# Weighing swaps in a minibinder against a DUF1905 protein

The starting design is a largely helical, 89-residue minibinder with no reliably modelled position on its target, a DUF1905 domain-containing protein from Sulfolobaceae. All structures and outcomes here are computed predictions, not measurements.

Target: MALSMPLVIPKRKIYRGHKGSYEFYVIYIPQDFNNLLPIPAFVSIIYNNETIKVGVKKPFKVGRVKYAVILPKELAPIWDKIMQENKEVILVLEPVST

Starting binder: NENELDFDDLDDEEVKAAMAAAKTGDVTKLAKAAAEDMEKAPKLLEAFILERGQRFDAEELEKALEEIVSLAPELKDSVYKALDFFENQ

Every swap is made in the binder, and each trial is compared with the running best, initially the starting design.

## Trial 1: L10G and G53W

Problem: Loop residue Leu10 and helix 3 residue Gly53 have no assignable contacts. With L10G and G53W, would predicted binding get stronger?

Solution: No, it is predicted to weaken instead. The binder's placement stays uncertain, so contacts cannot explain why.

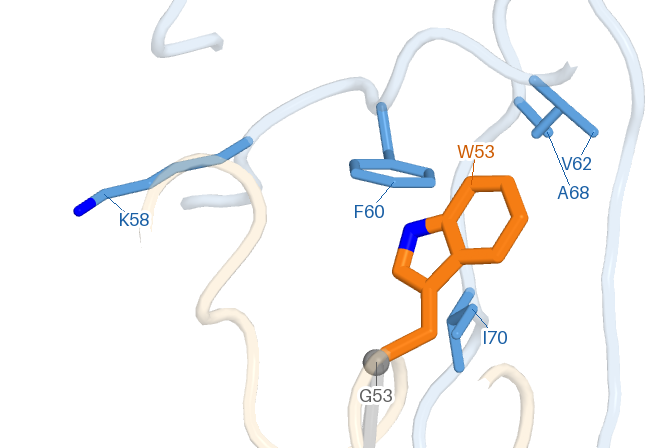
G53W near target Phe60 and Ile70, with the old binder laid onto the new pose, the old side chain gray, the new orange and target residues blue. The close-ups each come from a single predicted structure, whose polar contacts are dashed; the text goes by what most predictions agree on, which may be fewer bonds.

## Trial 2: G53A and F86L

Problem: How do G53A, adding a methyl in helix 3, and F86L, removing a ring in helix 5, change this unplaced binder's predicted affinity?

Solution: They probably lower it. Neither design docks convincingly enough to suggest a cause.

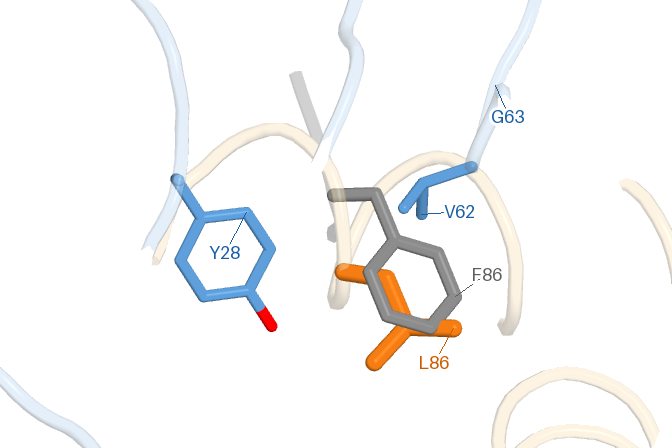
F86L near target Tyr28, Val62 and Gly63.

## Trial 3: E4Y and D11V

Problem: E4Y in strand 1 and D11V in a loop remove acids whose partners are unknown. Would poorer binding be expected?

Solution: Yes, weaker binding is predicted. Lost negative charge may matter, but no dependable pose supports that inference.

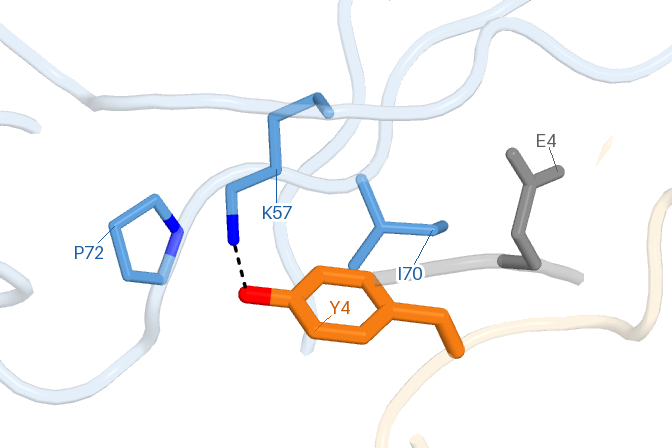
E4Y near target Lys57, Ile70 and Pro72, with the old binder laid onto the new pose.

## Trial 4: L5H and L50W

Problem: L5H in strand 1 and L50W in helix 3 replace leucines with undetermined contacts. Is this variant predicted to bind better?

Solution: No, it is predicted comparable, and its placement remains unresolved. The starting design stays the running best.

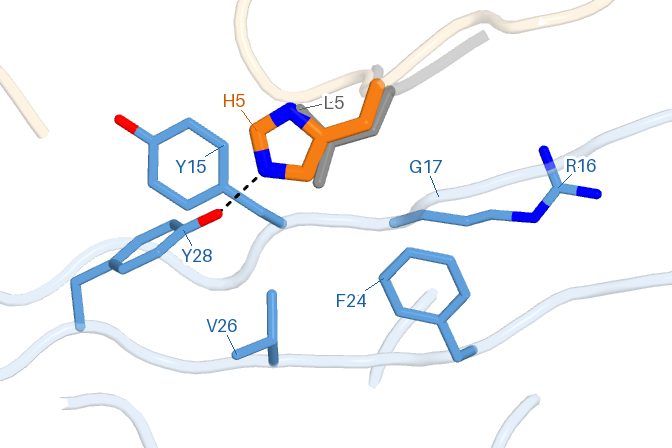
L5H near target Tyr15, Arg16 and Phe24.

## Trial 5: E87D

Problem: Glu87 in helix 5 has no established partner. If E87D shortened it by one methylene, would predicted binding get stronger?

Solution: Yes, it is predicted to get far stronger, and E87D is carried forward. The binder now takes a definite position. Asp87 rests against target Gly63 and Arg64, forms a salt bridge with Arg64, and hydrogen-bonds to the backbone of Arg64, Val65 and Lys66. Since the charge is unchanged, the shorter reach probably fits the carboxylate to this target loop.

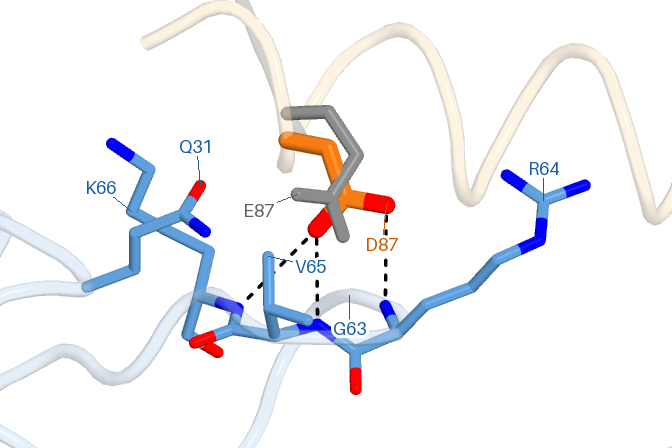
E87D beside target Gly63, Arg64, Val65 and Lys66.

## Trial 6: F86D and Q89Y

Problem: Binder Phe86 lies against target Tyr28 and Val62, and the binder's terminal Gln89 also meets Tyr28. How do F86D and Q89Y change predicted affinity?

Solution: They lower it greatly, and the pose becomes uncertain again. Placing charge against a hydrophobic patch is a plausible cause, though Q89Y may contribute.

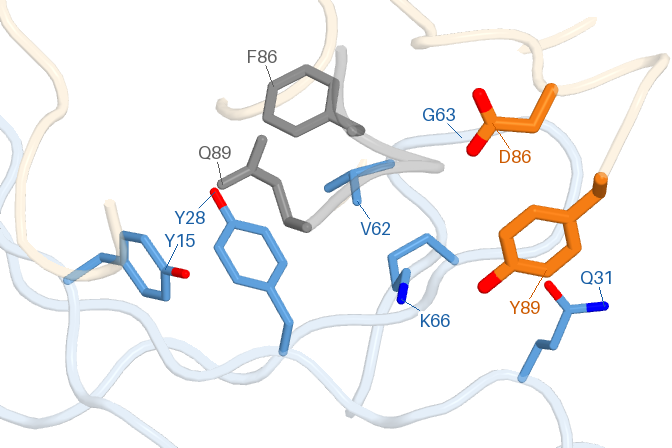
Q89Y and F86D near target Tyr28 and Val62, with the variant laid onto the earlier pose.

## Trial 7: G53Q and L61Q

Problem: Binder Gly53 grazes target Lys58, Phe60 and Lys61, while Leu61 in helix 4 brushes that same Lys61. Would poorer binding be expected with G53Q and L61Q?

Solution: Yes, far weaker binding is predicted. Gln53 contacts target Phe60 and hydrogen-bonds to the Lys61 backbone, but Gln61 finds no lasting partner, and binder Phe56 loses its backbone hydrogen bond to target Lys58. The added side chain may displace its neighbours.

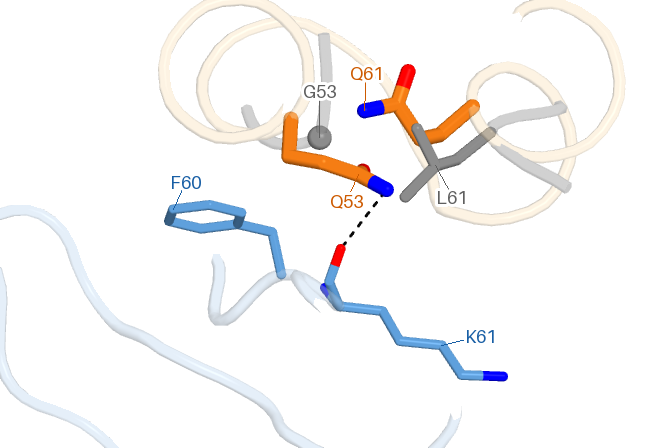
G53Q and L61Q near target Phe60 and Lys61.

## Trial 8: V15S and A47F

Problem: Val15 in helix 1 touches target Lys19, while Ala47 in helix 3 makes no consistent contact. Is the variant with V15S and A47F predicted to bind better?

Solution: Yes, predicted better, and both swaps are kept. Phe47 reaches target Tyr22. Target Lys19 loses its links to binder positions 10, 12 and 15 but gains binder Met19. The new aromatic packing probably outweighs the losses, although neither swap is tested alone.

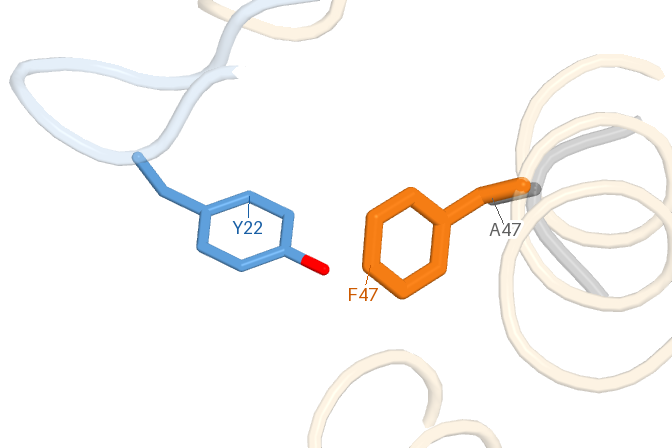
A47F beside target Tyr22.

## Trial 9: E4L

Problem: Binder Glu4 forms a salt bridge with target Arg16 and a hydrogen bond with His18. With E4L, would predicted binding get stronger?

Solution: No, it is expected to weaken instead. Leu4 still lies against both residues, but nonpolar contact apparently cannot replace the carboxylate's interactions.

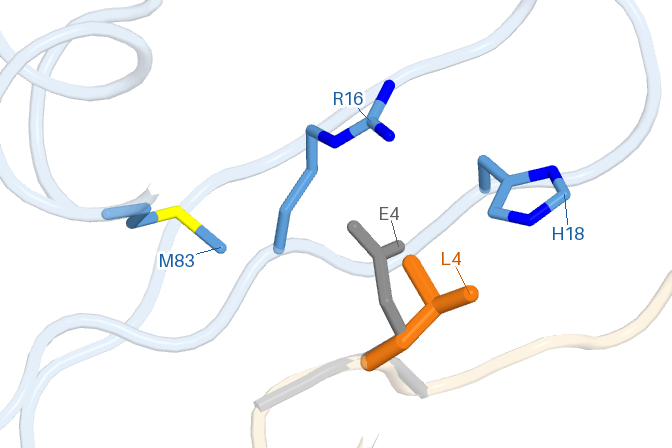
E4L beside target Arg16 and His18.

## Trial 10: F7E and A58N

Problem: In the binder's loops, Phe7 pairs backbones with target His18 and nestles against His18, Lys19 and Phe24, while Ala58 skims target Lys61 and Tyr67. How do F7E and A58N change predicted affinity?

Solution: They lower it sharply. Asn58 hydrogen-bonds to both neighbours, but Glu7 hardly reaches target His18, which also loses hydrogen bonds to binder Glu4 and Leu5. The ring probably helps hold the paired strands together.

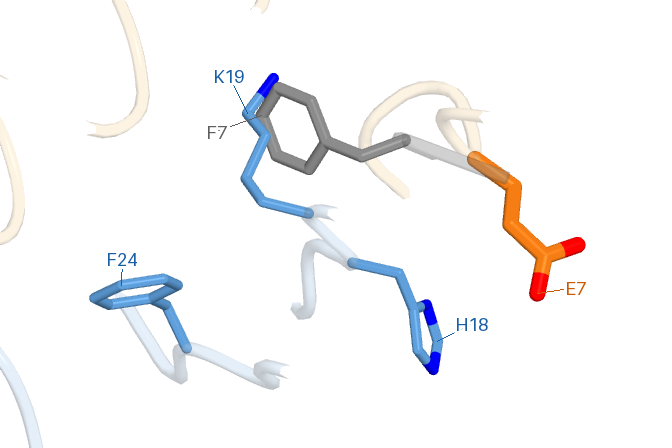
F7E near target His18, Lys19 and Phe24.

## Trial 11: D6N and L10I

Problem: Asp6 in strand 1 rests on target His18, and binder Leu10 grazes target Lys19. Would poorer binding be expected with D6N and L10I?

Solution: No, better binding is expected, and both swaps join the running best. Asn6 keeps the His18 contact. Target Lys19 gains a hydrogen bond from the Ile10 backbone, a salt bridge with binder Asp12 and contact with Ser15, while leaving binder Phe7 and Met19. The loop may settle better around this lysine, though the credit cannot be divided.

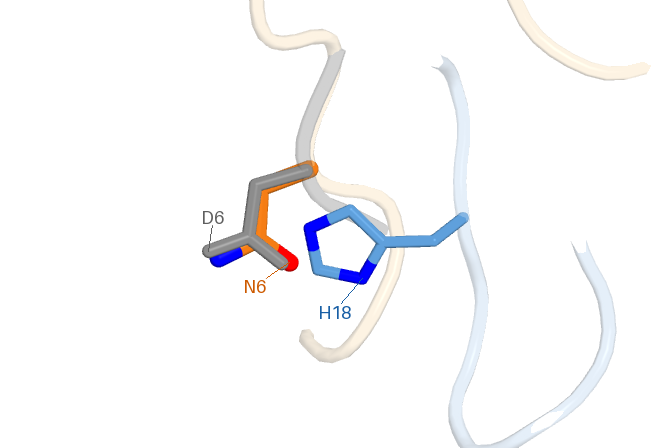
D6N beside target His18.

## Trial 12: F47Y

Problem: Binder Phe47 now sits against target Tyr22 and Phe24. Is F47Y, which adds only a hydroxyl, predicted to bind better?

Solution: No, predicted far worse. Tyr47 leaves both rings for target Lys19, which trades its bonds with binder Ile10 and Asp12 for a salt bridge with Asp11. The aromatic patch seems to accommodate the hydroxyl poorly.

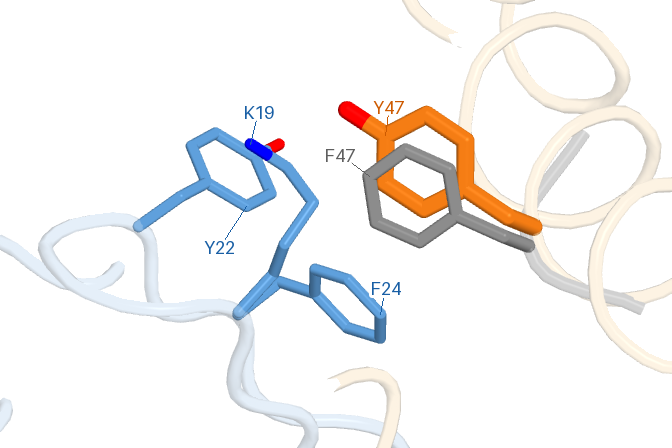
F47Y near target Lys19, Tyr22 and Phe24.

## Trial 13: F47N and Q89S

Problem: F47N removes the ring facing target Tyr22 and Phe24, and Q89S shortens the side chain on target Tyr28. Would predicted binding get stronger?

Solution: No, it is predicted to weaken greatly, and no trustworthy pose remains. As with F47Y, polarity at position 47 may be costly, but Q89S could share the blame.

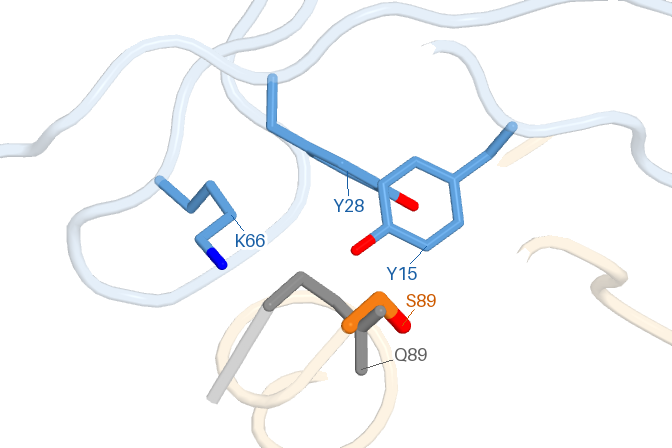
Q89S near target Tyr15, Tyr28 and Lys66.

## Trial 14: F7W and D87S

Problem: Binder Phe7 contacts target His18 and Phe24, while binder Asp87 grips the target's Arg64 loop. How do F7W and D87S change predicted affinity?

Solution: They lower it steeply. Trp7 preserves the backbone pairing and touches target Gly17 and Phe24, whereas Ser87 merely brushes target Lys66. Losing the aspartate's network is the likelier cause.

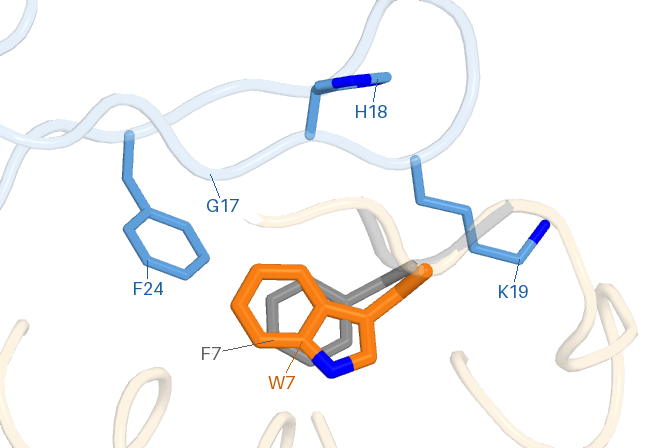
F7W near target Gly17, His18 and Phe24.

## Trial 15: D11S and S15A

Problem: Binder Asp11 skims target Lys19, and binder Ser15 rests against it. Would poorer binding be expected with D11S and S15A?

Solution: No, comparable binding is predicted. Both contacts persist, suggesting that neither the charge nor the hydroxyl is essential. The running best is unchanged.

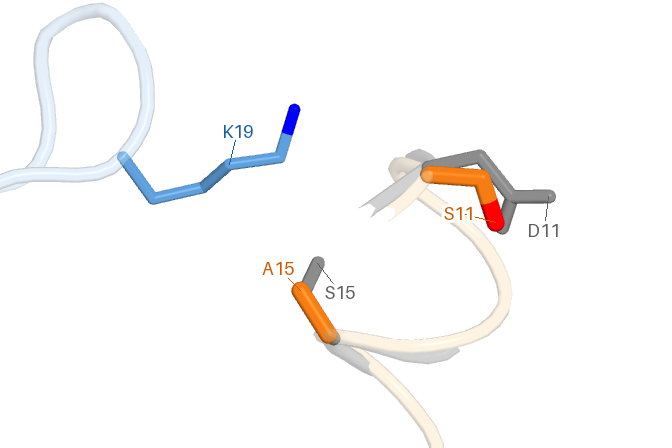
S15A and D11S beside target Lys19.

## Trial 16: I49F and F86L

Problem: Ile49 in helix 3 meets target Val62, and binder Phe86 spans target Tyr28 and Val62. Is the variant with I49F and F86L predicted to bind better?

Solution: No, predicted much worse. Phe49 only grazes target Phe60 and Val62, and Leu86 loses target Tyr28. Both replacements are hydrophobic, so shape probably matters too.

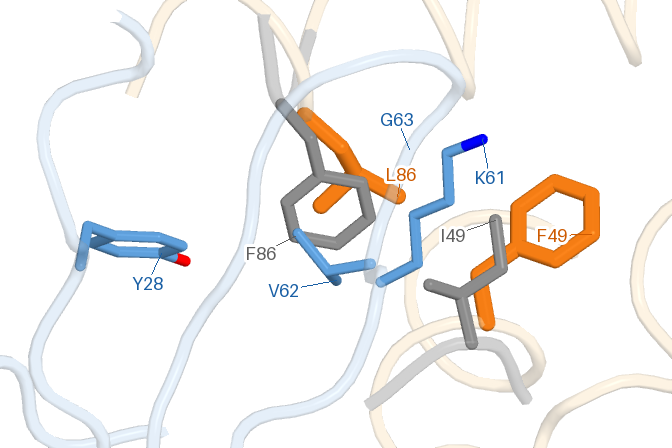
F86L and I49F near target Tyr28 and Val62.

## Trial 17: F86R

Problem: If F86R alone replaced the ring on target Tyr28 and Val62, would predicted binding get stronger?

Solution: No, it is expected to become far weaker. Arg86 keeps both contacts and even hydrogen-bonds to Tyr28, but binder Phe47 loses target Phe24, and binder Arg52 loses its hydrogen bond to target Lys61. A flexible, charged side chain here may unsettle the wider interface.

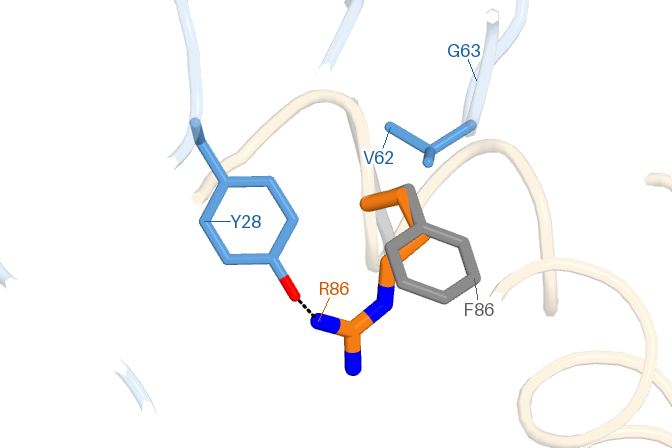
F86R beside target Tyr28, Val62 and Gly63.

## Trial 18: I10L and G53A

Problem: The backbone of binder Ile10 hydrogen-bonds to target Lys19, and binder Gly53 lightly touches target Phe60 and Ile70. How do I10L and G53A change predicted affinity?

Solution: They lower it greatly. Ala53 meets target Phe60, while target Lys19 loses that hydrogen bond and its salt bridge with binder Asp12. This suggests that isoleucine organizes the loop, though crowding at position 53 may also count.

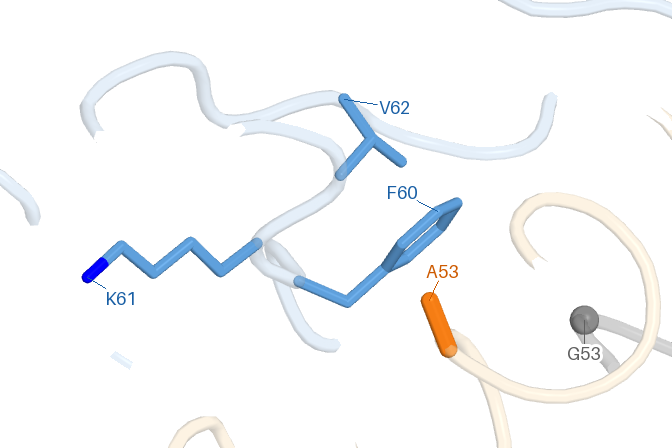
G53A near target Phe60, Lys61 and Val62, with the old binder laid onto the new pose.

## Trial 19: G53F and D84E

Problem: Binder Gly53 skirts target Phe60 and Ile70, and Asp84 in helix 5 forms a salt bridge with target Arg64. Would poorer binding be expected with G53F and D84E?

Solution: Yes, much weaker binding is predicted. Phe53 presses against both neighbours, but Glu84 loses the bridge, and binder Phe47, Arg52 and Phe56 give up contacts. Added bulk, the longer acid or both may be responsible.

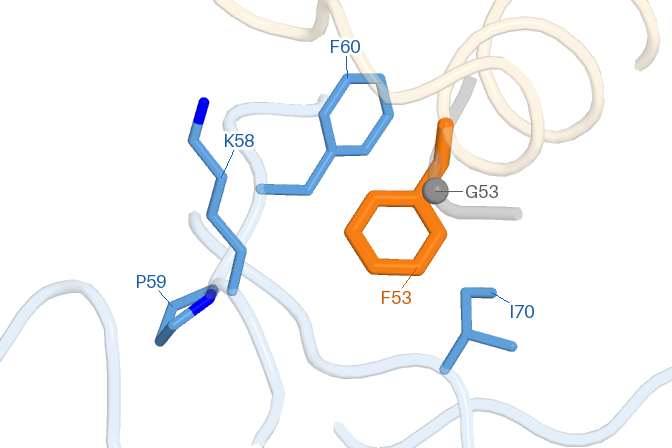
G53F near target Lys58, Phe60 and Ile70.

## What the target wants

The best design overall carries D6N, L10I, V15S, A47F and E87D. Its interface is confidently modelled, and it is predicted to bind far better than the start.

Final binder: NENELNFDDIDDEESKAAMAAAKTGDVTKLAKAAAEDMEKAPKLLEFFILERGQRFDAEELEKALEEIVSLAPELKDSVYKALDFFDNQ

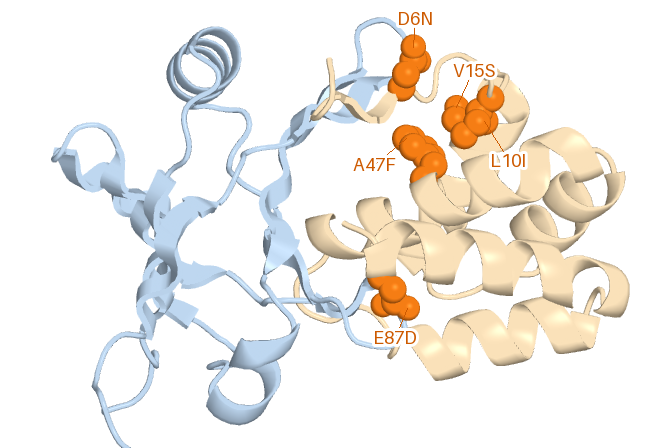
The final complex, with the target pale blue, the binder pale orange and side chains that differ from the start as orange spheres.

Most clearly, the predictions favor aspartate at binder position 87, where a short acid engages target Arg64 and the neighbouring backbone. They also favor phenylalanine at 47, against target Tyr22 and Phe24, and at 86, against target Tyr28 and Val62.

Near the binder's N-terminus, they favor backbone pairing with target Arg16 and His18, supported by an acid at 4 and probably a ring at 7 and isoleucine at 10. Binder positions 11 and 15 appear more tolerant.

They disfavor lengthening Asp87, making Glu4 nonpolar, adding polarity at 47 and placing charge at 86. Glycine looks safest at 53, although every replacement there comes with another swap. New local contacts are best judged alongside what the rest of the interface loses.